# Shaping a minibinder against a YdhG-like protein

The surface this binder covers is a patchwork. Strands and loops supply aromatic side chains, a methionine and several glycines, while nearby helices add positively charged lysines and arginines. It belongs to a YdhG-like domain-containing protein from Actinomycetota, and the sequence used may be a single domain of that protein.

Target sequence: MSVIDHHLKKFSGAQLETLQHLRETILSIVPQAKETLSYGMPAFEIDGKVVAGFDGFKNHCSYFPHSGSVLEELEDFPEWCEVSKGTLKFPIGKKLPKTLVRKLISVRRRQITEKQKGRSSVKPKK

The starting design was a 90-residue minibinder that met the target mainly through its first helix.

Starting sequence: EEEEEEEELEEFGDNITAALRNTEEDGDEELVREVVRAIKRFVEERAKNDPNAREKLERVIRRAFEAVVQEERYKPFRSVIENGFRLLLP

Here is the predicted structure of the unmutated complex.
């Protein structure tokens, strides 16, 4: 039983189904990711970096890109989503499209790669 | 090394800010306290393995905390969040 399986035991009904669907969607995009918790919330890690996260709350669900700028790079969110810095809120019972989740993960992973290359490419130290 | 640490601290700050924002619910002080406890555990684990990290993490947490409590939707939780944050600082 993964740590996310254990965490999701506190949810039931439509909310649990919504969260499990998002979890499965994320894993279908990055099957190599390790399931973990970040600040007590479900997360997916590749090479020590969190590439996606999510959780359920009293009256909604949220997707976490784990970057303050990923959502700014995208557009055409479903009208039932609420976008803010670092959080994509969506209603219980609504399924985030796989194409959207793929874009979110791709932008985050590109950011991780660019930050790593930028650090590796800057050879001279003062 | 310093640059890598600064980017790691920036990501940490963005992540705890997002976590705090998502504890918004009508009177959900218990969820706010749960997030604060998770942040405290993270800091304690990191400081245990890197004694110099505590001060830097606490500075990042303070900045994220201040950013969140300035938002109108979180003003009703300001005292709970500030009290939790105070428990992280000496």
């Amino acid at each position: 039983m993964s740590v996310i399986d254990h965490h999701l035991k506190k949810f039931s009904g439509a909310q649990l189904e919504t969260l499990q669907h998002l979890r499965e969607t994320i894993l279908s995009i990055v099957p190599q990711a390790k399931e973990t918790l970040s600040y007590g919330m479900p997360a997916f890690e590749i090479d020590g970096k969190v590439v996606a996260g999510f959780d359920g709350f009293k009256n909604h669900c949220s997707y976490f890109p784990h970057s303050g700028s990923v959502l700014e790079e995208l557009e055409d969110f479903p009208e039932w989503c609420e976008v803010s810095k670092g959080t994509l809120k969506f209603p219980i019972g609504k399924k985030l499209p796989k194409t959207l989740v793929r874009k979110l993960i791709s932008v985050r992973r590109r950011q991780i790669t660019e930050k790593q290359k930028g650090r590796s490419s800057v050879k001279p130290k003062k | 090394e310093e640059e890598e640490e600064e980017e790691e601290l920036e990501e940490f700050g963005d992540n705890i800010t997002a976590a705090l924002r998502n504890t918004e619910e009508d009177g959900d002080e218990e969820l706010v306290r749960e997030v604060v406890r998770a942040i405290k555990r993270f800091v304690e684990e990191r400081a245990k393995n890197d004694p110099n990290a505590r001060e830097k993490l606490e500075r990042v947490i303070r900045r994220a905390f201040e950013a969140v409590v300035q938002e109108e939707r979180y003003k009703p939780f300001r005292s709970v969040i500030e009290n939790g944050f105070r428990l992280l600082l000496p």

All structures here are computer models, and all binding outcomes are predictions drawn from them rather than measurements. A script chose the mutations, and each variant was built on and compared with the parent, the best design up to that point.

## A19V + N22H

In our computational screen, A19V + N22H was predicted to strengthen binding. Both positions lie in the binder's first helix. Ala19 had touched only the target's Met41, whereas the larger valine also reached Tyr39. His22 kept the asparagine's contacts with the target's Phe57 and Phe64 and its hydrogen bond to Ser62, and traded a hydrogen bond to Thr87 for packing against Thr87 and Lys89.

A ring that can also hydrogen-bond plausibly suits this part aromatic, part polar site, although neither mutation was tested alone. The pair became the parent.

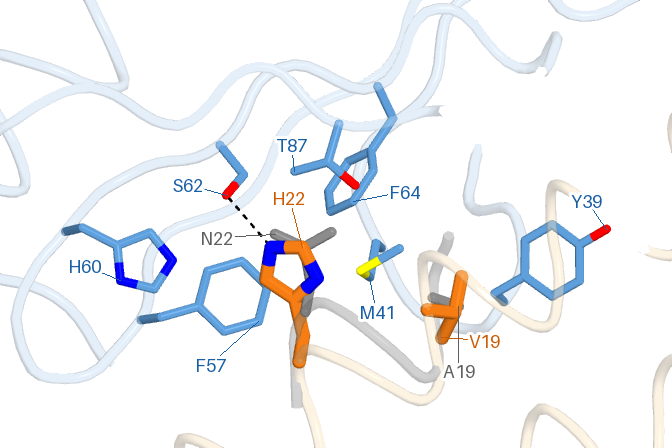
A19V and N22H near the target's Tyr39, Met41, Phe57, Ser62 and Phe64, with old side chains in gray, new ones in orange and target residues in blue. Each close-up shows one of several predicted models, with close polar atoms joined by dashes; the text follows the consensus of the predictions, so the two can differ.

## F12L

Per the model, F12L probably lowers affinity for the target. In the first helix, the binder's Phe12 had only grazed the target's Tyr39, and leucine actually sat more snugly against it. The contacts therefore do not explain the loss, and phenylalanine stayed.

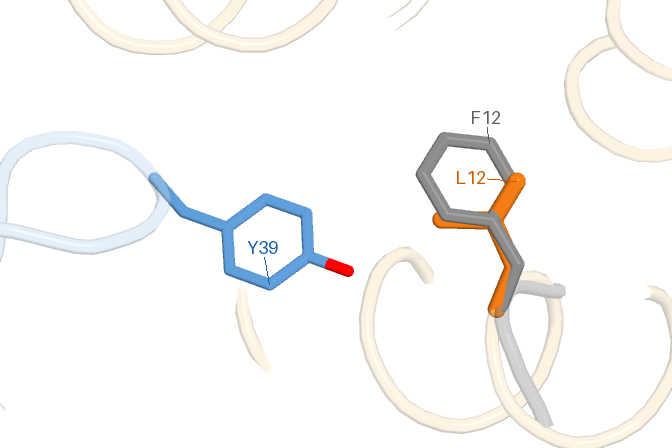
F12L beside the target's Tyr39.

## G27R + A38G

Under G27R + A38G, predicted binding was far better. The binder's position 27, in the loop after the first helix, made no lasting target contact as either residue. In the second helix, Ala38 had rested on the target's Tyr39, while glycine only brushed Tyr39 and Gly40.

Elsewhere, the binder's Phe42 gained contact with the target's Tyr39, Leu31 with Phe57, and Glu34 formed a salt bridge to Lys10. Removing a methyl group may have let the second helix settle differently, but the credit cannot be divided. Both mutations were kept.

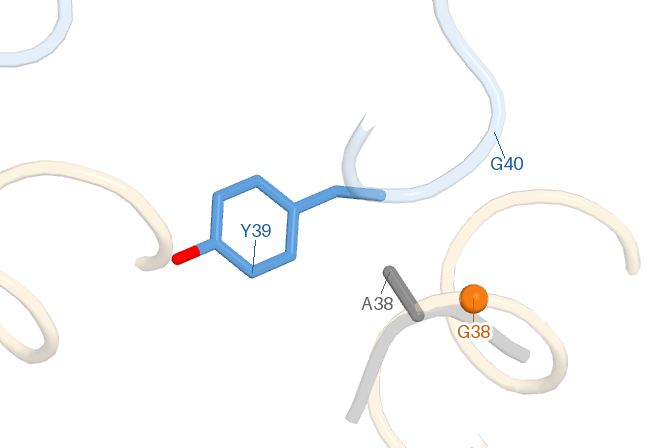
A38G near the target's Tyr39 and Gly40, with the old binder laid onto the new pose.

## E1S + F12L

The E1S + F12L change was predicted to hurt binding. The binder's first residue stayed clear of the target either way. Phe12 was by now well seated on the target's Tyr39, and leucine scarcely reached it. The binder also lost the contacts of Ile16 with Tyr39, Leu31 with Phe57 and Glu34 with Lys10, although Glu34 moved against Tyr39 and Gly40. The parent was retained.

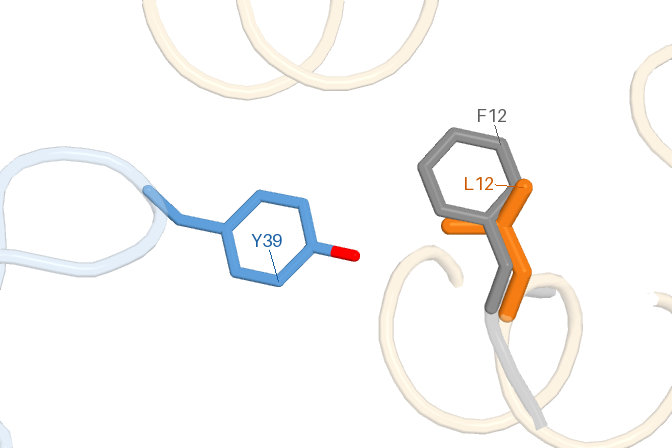
F12L and the target's Tyr39.

## E25D

In the model, E25D seemed to hurt. The binder's loop residue Glu25 had formed a salt bridge with the target's Lys89. Aspartate, one carbon shorter, lost that bridge and only skimmed Lys58. The neighboring binder residue Asp26 also let go of the target's Phe57 and the backbone of Lys58. Shortening the side chain may have unsettled the loop, despite a new salt bridge from the binder's Arg27 to the target's Asp55. Glutamate stayed.

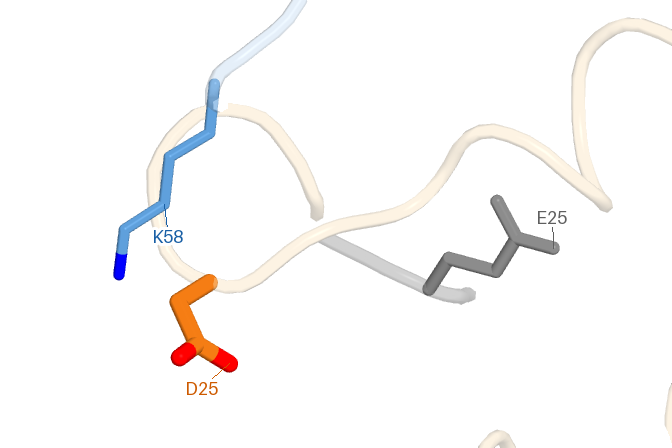
E25D near the target's Lys58, with the old binder laid onto the new pose.

## E1Y + E4Y

For the E1Y + E4Y variant, computed binding was far weaker than the parent's. Tyr1 found no partner, just as the glutamate before it had not. In the first helix, the binder's Glu4 had formed a salt bridge with the target's Arg119, but Tyr4 made no stable contact. The salt bridge between the binder's Glu25 and the target's Lys89 also disappeared. Removing negative charge near a basic helix may have contributed, and the variant was dropped.

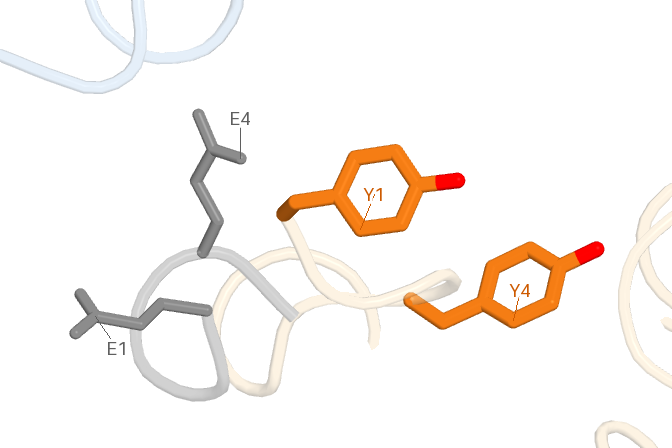
E1Y and E4Y, with the old binder laid onto the new pose and no target residue close enough to draw.

## E1S + E4A

Our screen predicted that E1S + E4A would weaken binding. The binder's Ser1 gained a hydrogen bond to the backbone of the target's Gly118, and Ala4 lay against Gly118 and Arg119, but could not form a salt bridge. The binder's Phe12 and Asn15 also came away from the target's Tyr39. As with the tyrosines, the result fits a preference for acidic residues at this end, and both glutamates stayed.

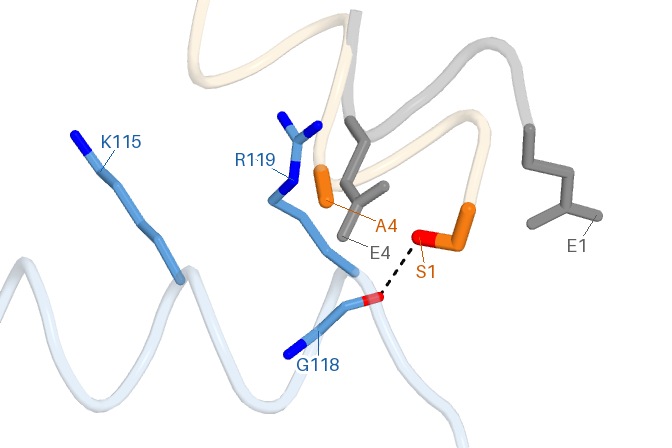
E1S and E4A near the target's Lys115, Gly118 and Arg119.

## E8D + F77Y

According to the model, E8D + F77Y probably lowers affinity by a wide margin. In the first helix, the binder's Glu8 had no regular partner, while Asp8 formed salt bridges with the target's Lys115 and Arg119 as Glu4 lost its own bridge to Arg119. The binder's loop position 77 touched the target as neither phenylalanine nor tyrosine. These contacts do not account for so large a decline. Neither mutation was kept.

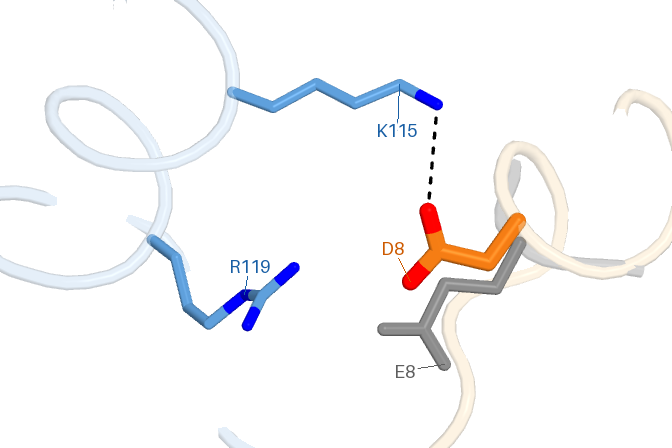
E8D beside the target's Lys115 and Arg119.

## N15S + E25D

With N15S + E25D, expected binding was far worse, and the model could not place the binder with confidence. In the parent's first helix, Asn15 had lain against the target's Tyr39 and His66 and hydrogen-bonded to the backbone of His66 and Ser67. The binder's Glu25 had paired with the target's Lys89.

E25D alone had cost less, which suggests that N15S added to the damage, perhaps because serine is too short to reach that backbone. The parent stood.

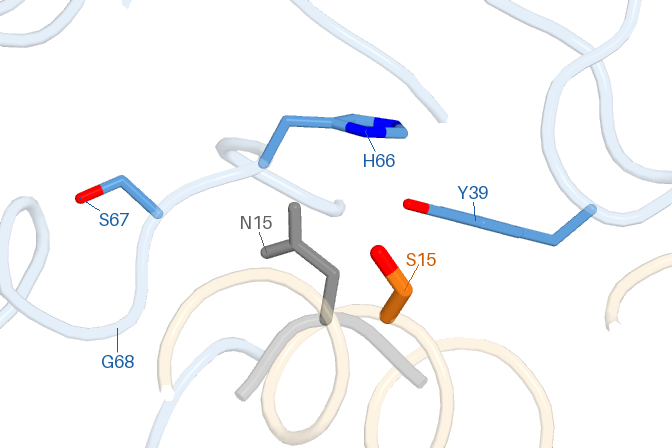
N15S near the target's Tyr39, His66, Ser67 and Gly68, with the variant laid onto the earlier design's pose.

## E8D + F12L + T23M + V69L

This four-mutation change was predicted to help binding. The binder's Asp8 gained a salt bridge to the target's Lys115, while Leu12 touched Tyr39 more lightly than phenylalanine had. Positions 23, in the binder's loop, and 69, in its third helix, had no consistent target contact before or after.

The loop changed its grip, however. The binder's Glu24 took over the target's Phe57 and the backbone of Lys58 from Asp26, and Glu25 released Lys89. E8D and F12L had both appeared in losing variants, so their effects may depend on context, or the other mutations may have outweighed them. All four were carried forward.

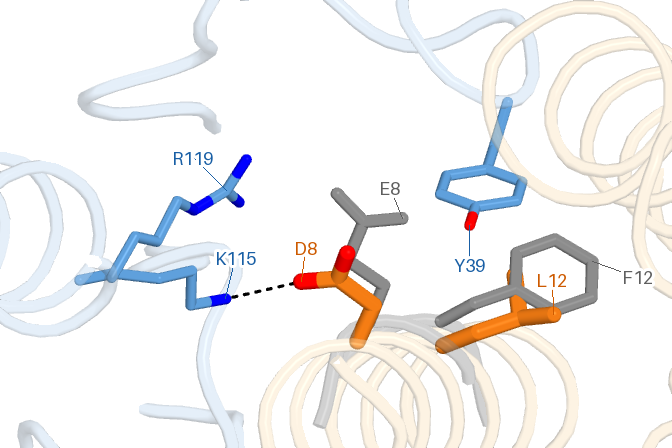
E8D and F12L with the target's Tyr39, Lys115 and Arg119.

## D8E + E34R

D8E + E34R seemed to hurt predicted binding. Restoring glutamate at binder position 8 exchanged the salt bridge to the target's Lys115 for a glancing contact with Lys49. In the second helix, Glu34 had lain against the target's Tyr39 and Gly40, hydrogen-bonding to the backbone of Gly40.

Arg34 still touched Gly40, but brought positive charge close to the target's Lys10. It also paired with the target's Asp55, which the binder's Arg27 gave up, so one salt bridge merely replaced another. Either mutation could be responsible, and both were discarded.

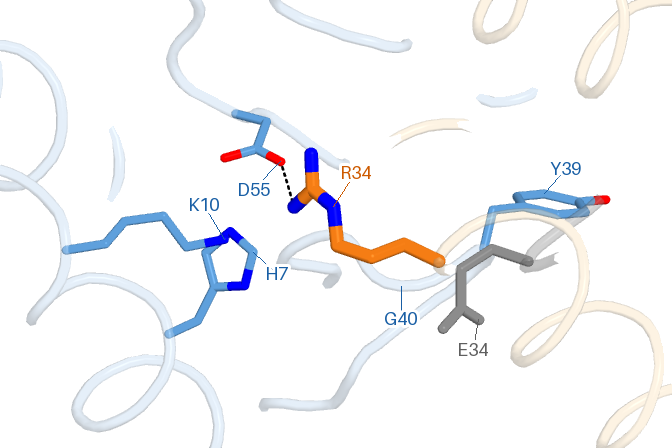
E34R among the target's His7, Lys10, Tyr39, Gly40 and Asp55.

## E34G

Modeled binding of the E34G variant was stronger than the parent's. Glycine gave up the glutamate's hydrogen bond and only just touched the target's Tyr39 and Gly40. In exchange, the binder's Leu12 settled onto Tyr39, Leu31 moved from the target's Met41 to Phe57, and Arg41 formed a salt bridge with the target's Glu45, although Ile16 loosened from Tyr39.

A long side chain here, whether glutamate or arginine, may keep the second helix from seating well. This variant became the parent.

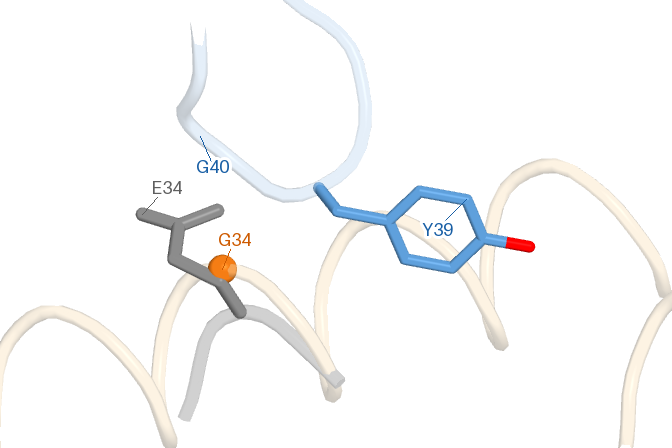
E34G next to the target's Tyr39 and Gly40.

## L12K + A18N

In the screen, L12K + A18N was predicted to weaken binding sharply, and no reliable pose emerged. In the binder's first helix, Leu12 had rested on the target's Tyr39 and Ala18 on Gly86. Lysine would put a charge into a hydrophobic contact, and asparagine could crowd the target's backbone, but both explanations are inferences from the parent. The pair was rejected.

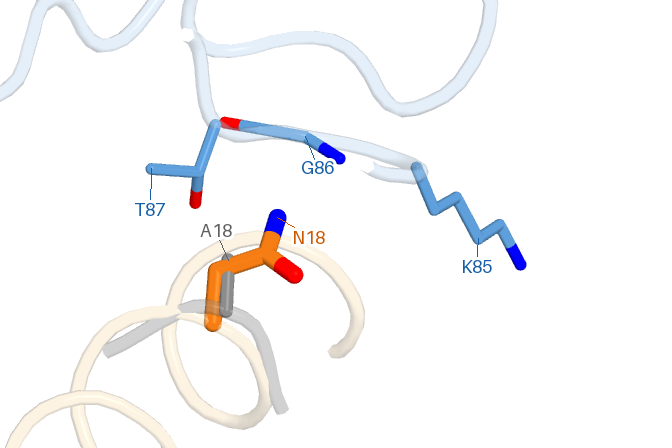
A18N near the target's Lys85, Gly86 and Thr87.

## E7R + E11A + I16S + E30R

Per the model, these four mutations probably lower affinity greatly, and they left the binder's position uncertain. The binder's Glu11, in the first helix, had bridged to the target's Arg108 and Lys115, and Glu30, in the second, to Lys10. The binder's Glu7 and Ile16 had only light contact with the target's Lys115 and Tyr39, respectively.

Removing three acids and adding two arginines opposite basic residues is a likely cause, though the shrinking of Ile16 may also matter. None was kept.

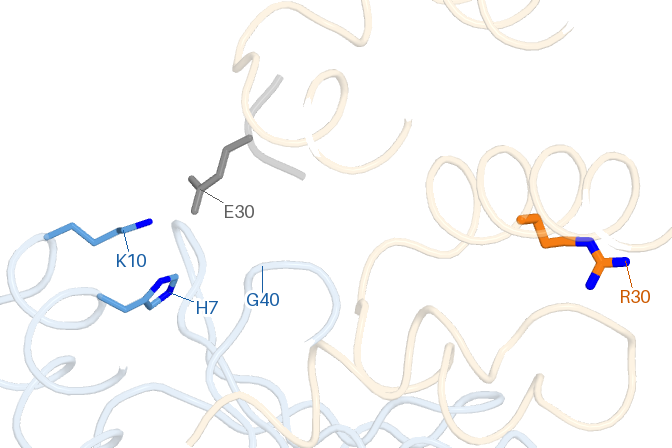
E30R near the target's His7, Lys10 and Gly40, with the variant laid onto the earlier design's pose.

## E24N + R41K

Under E24N + R41K, computed binding was worse. The binder's loop residue Glu24 had lain across the target's Phe57 and Lys58 and hydrogen-bonded to the backbone of Lys58. Arg41, in the binder's second helix, had paired with the target's Glu45. Neither replacement held a contact. Lysine preserves the charge, so reach and shape may matter at position 41. The parent was unchanged.

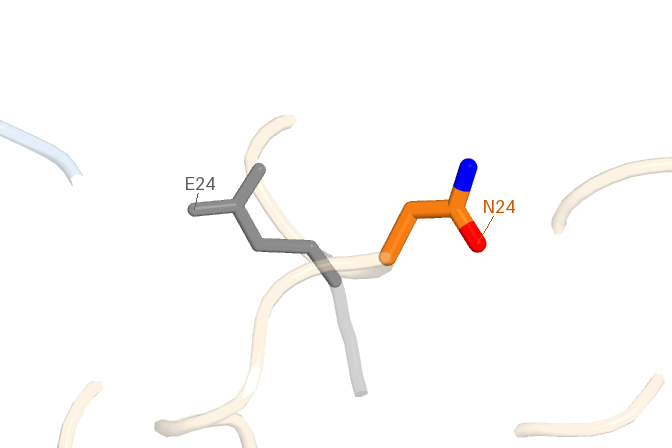
E24N, with the old binder laid onto the new pose and no target residue near enough to show.

## D14G + H22M

The D14G + H22M change hurt predicted binding. In the first helix, the binder's Asp14 had touched the target's Gly68 and Lys85, and glycine lost both. Met22 kept the target's Phe57 and Phe64 and added Met41, but gave up histidine's hydrogen bond to Ser62 and its contacts with Thr87 and Lys89.

Extra hydrophobic contact, including the binder's Val19 reaching the target's Phe64, apparently did not compensate. Glycine may also have destabilized the helix. The variant was set aside.

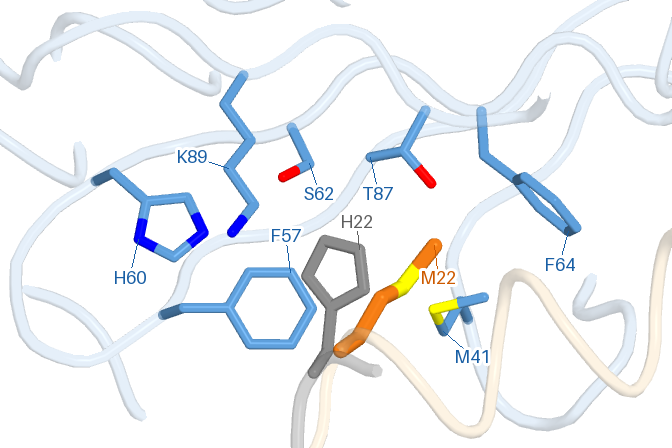
H22M among the target's Met41, Phe57, Ser62, Phe64, Thr87 and Lys89.

## The best design

The best design overall was the E34G variant, which carried E8D, F12L, A19V, N22H, T23M, G27R, E34G, A38G and V69L. It was predicted to bind far better than the starting design, with a confidently modeled interface.

Final sequence: EEEEEEEDLEELGDNITAVLRHMEEDRDEELVRGVVRGIKRFVEERAKNDPNAREKLERVIRRAFEAVLQEERYKPFRSVIENGFRLLLP

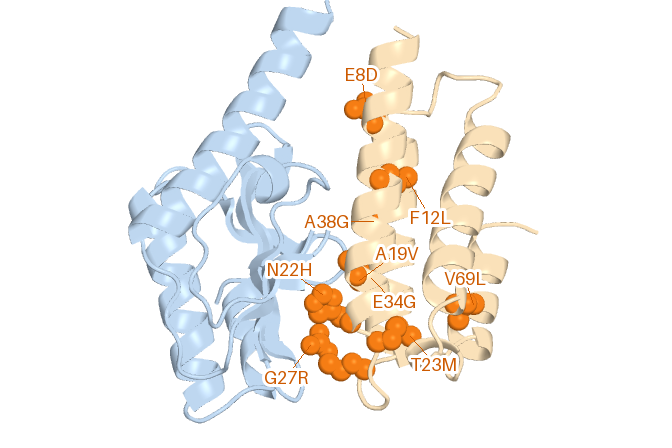
The whole final complex, with the target in pale blue, the binder in pale orange and side chains that differ from the start as orange spheres.

## What this target wants from a binder

The predictions favor acidic residues facing the target's basic helices: binder positions 4, 8 and 11 toward Arg119, Lys115 and Arg108, and position 30 toward Lys10. In the middle, they favor hydrophobic side chains at binder positions 12, 19 and 31, covering the target's Tyr39, Met41 and Phe57, and a small residue at 18 against Gly86.

The favored polar anchors on the binder are Asn15 at the backbone of the target's Ser67, His22 between Ser62 and the aromatic rings, and Glu24 at the backbone of Lys58. The binder's Arg27 and Arg41 pair with the target's Asp55 and Glu45. Opposite the target's Tyr39 and Gly40, the models favor glycine at binder position 34 and perhaps at 38.

The predictions argue against positive charge facing the basic patches, a charge at position 12, bulk at 18 or 34, and shortening the polar anchors. Most of these lessons come from combined mutations, so they are firmer as a pattern than for any single residue.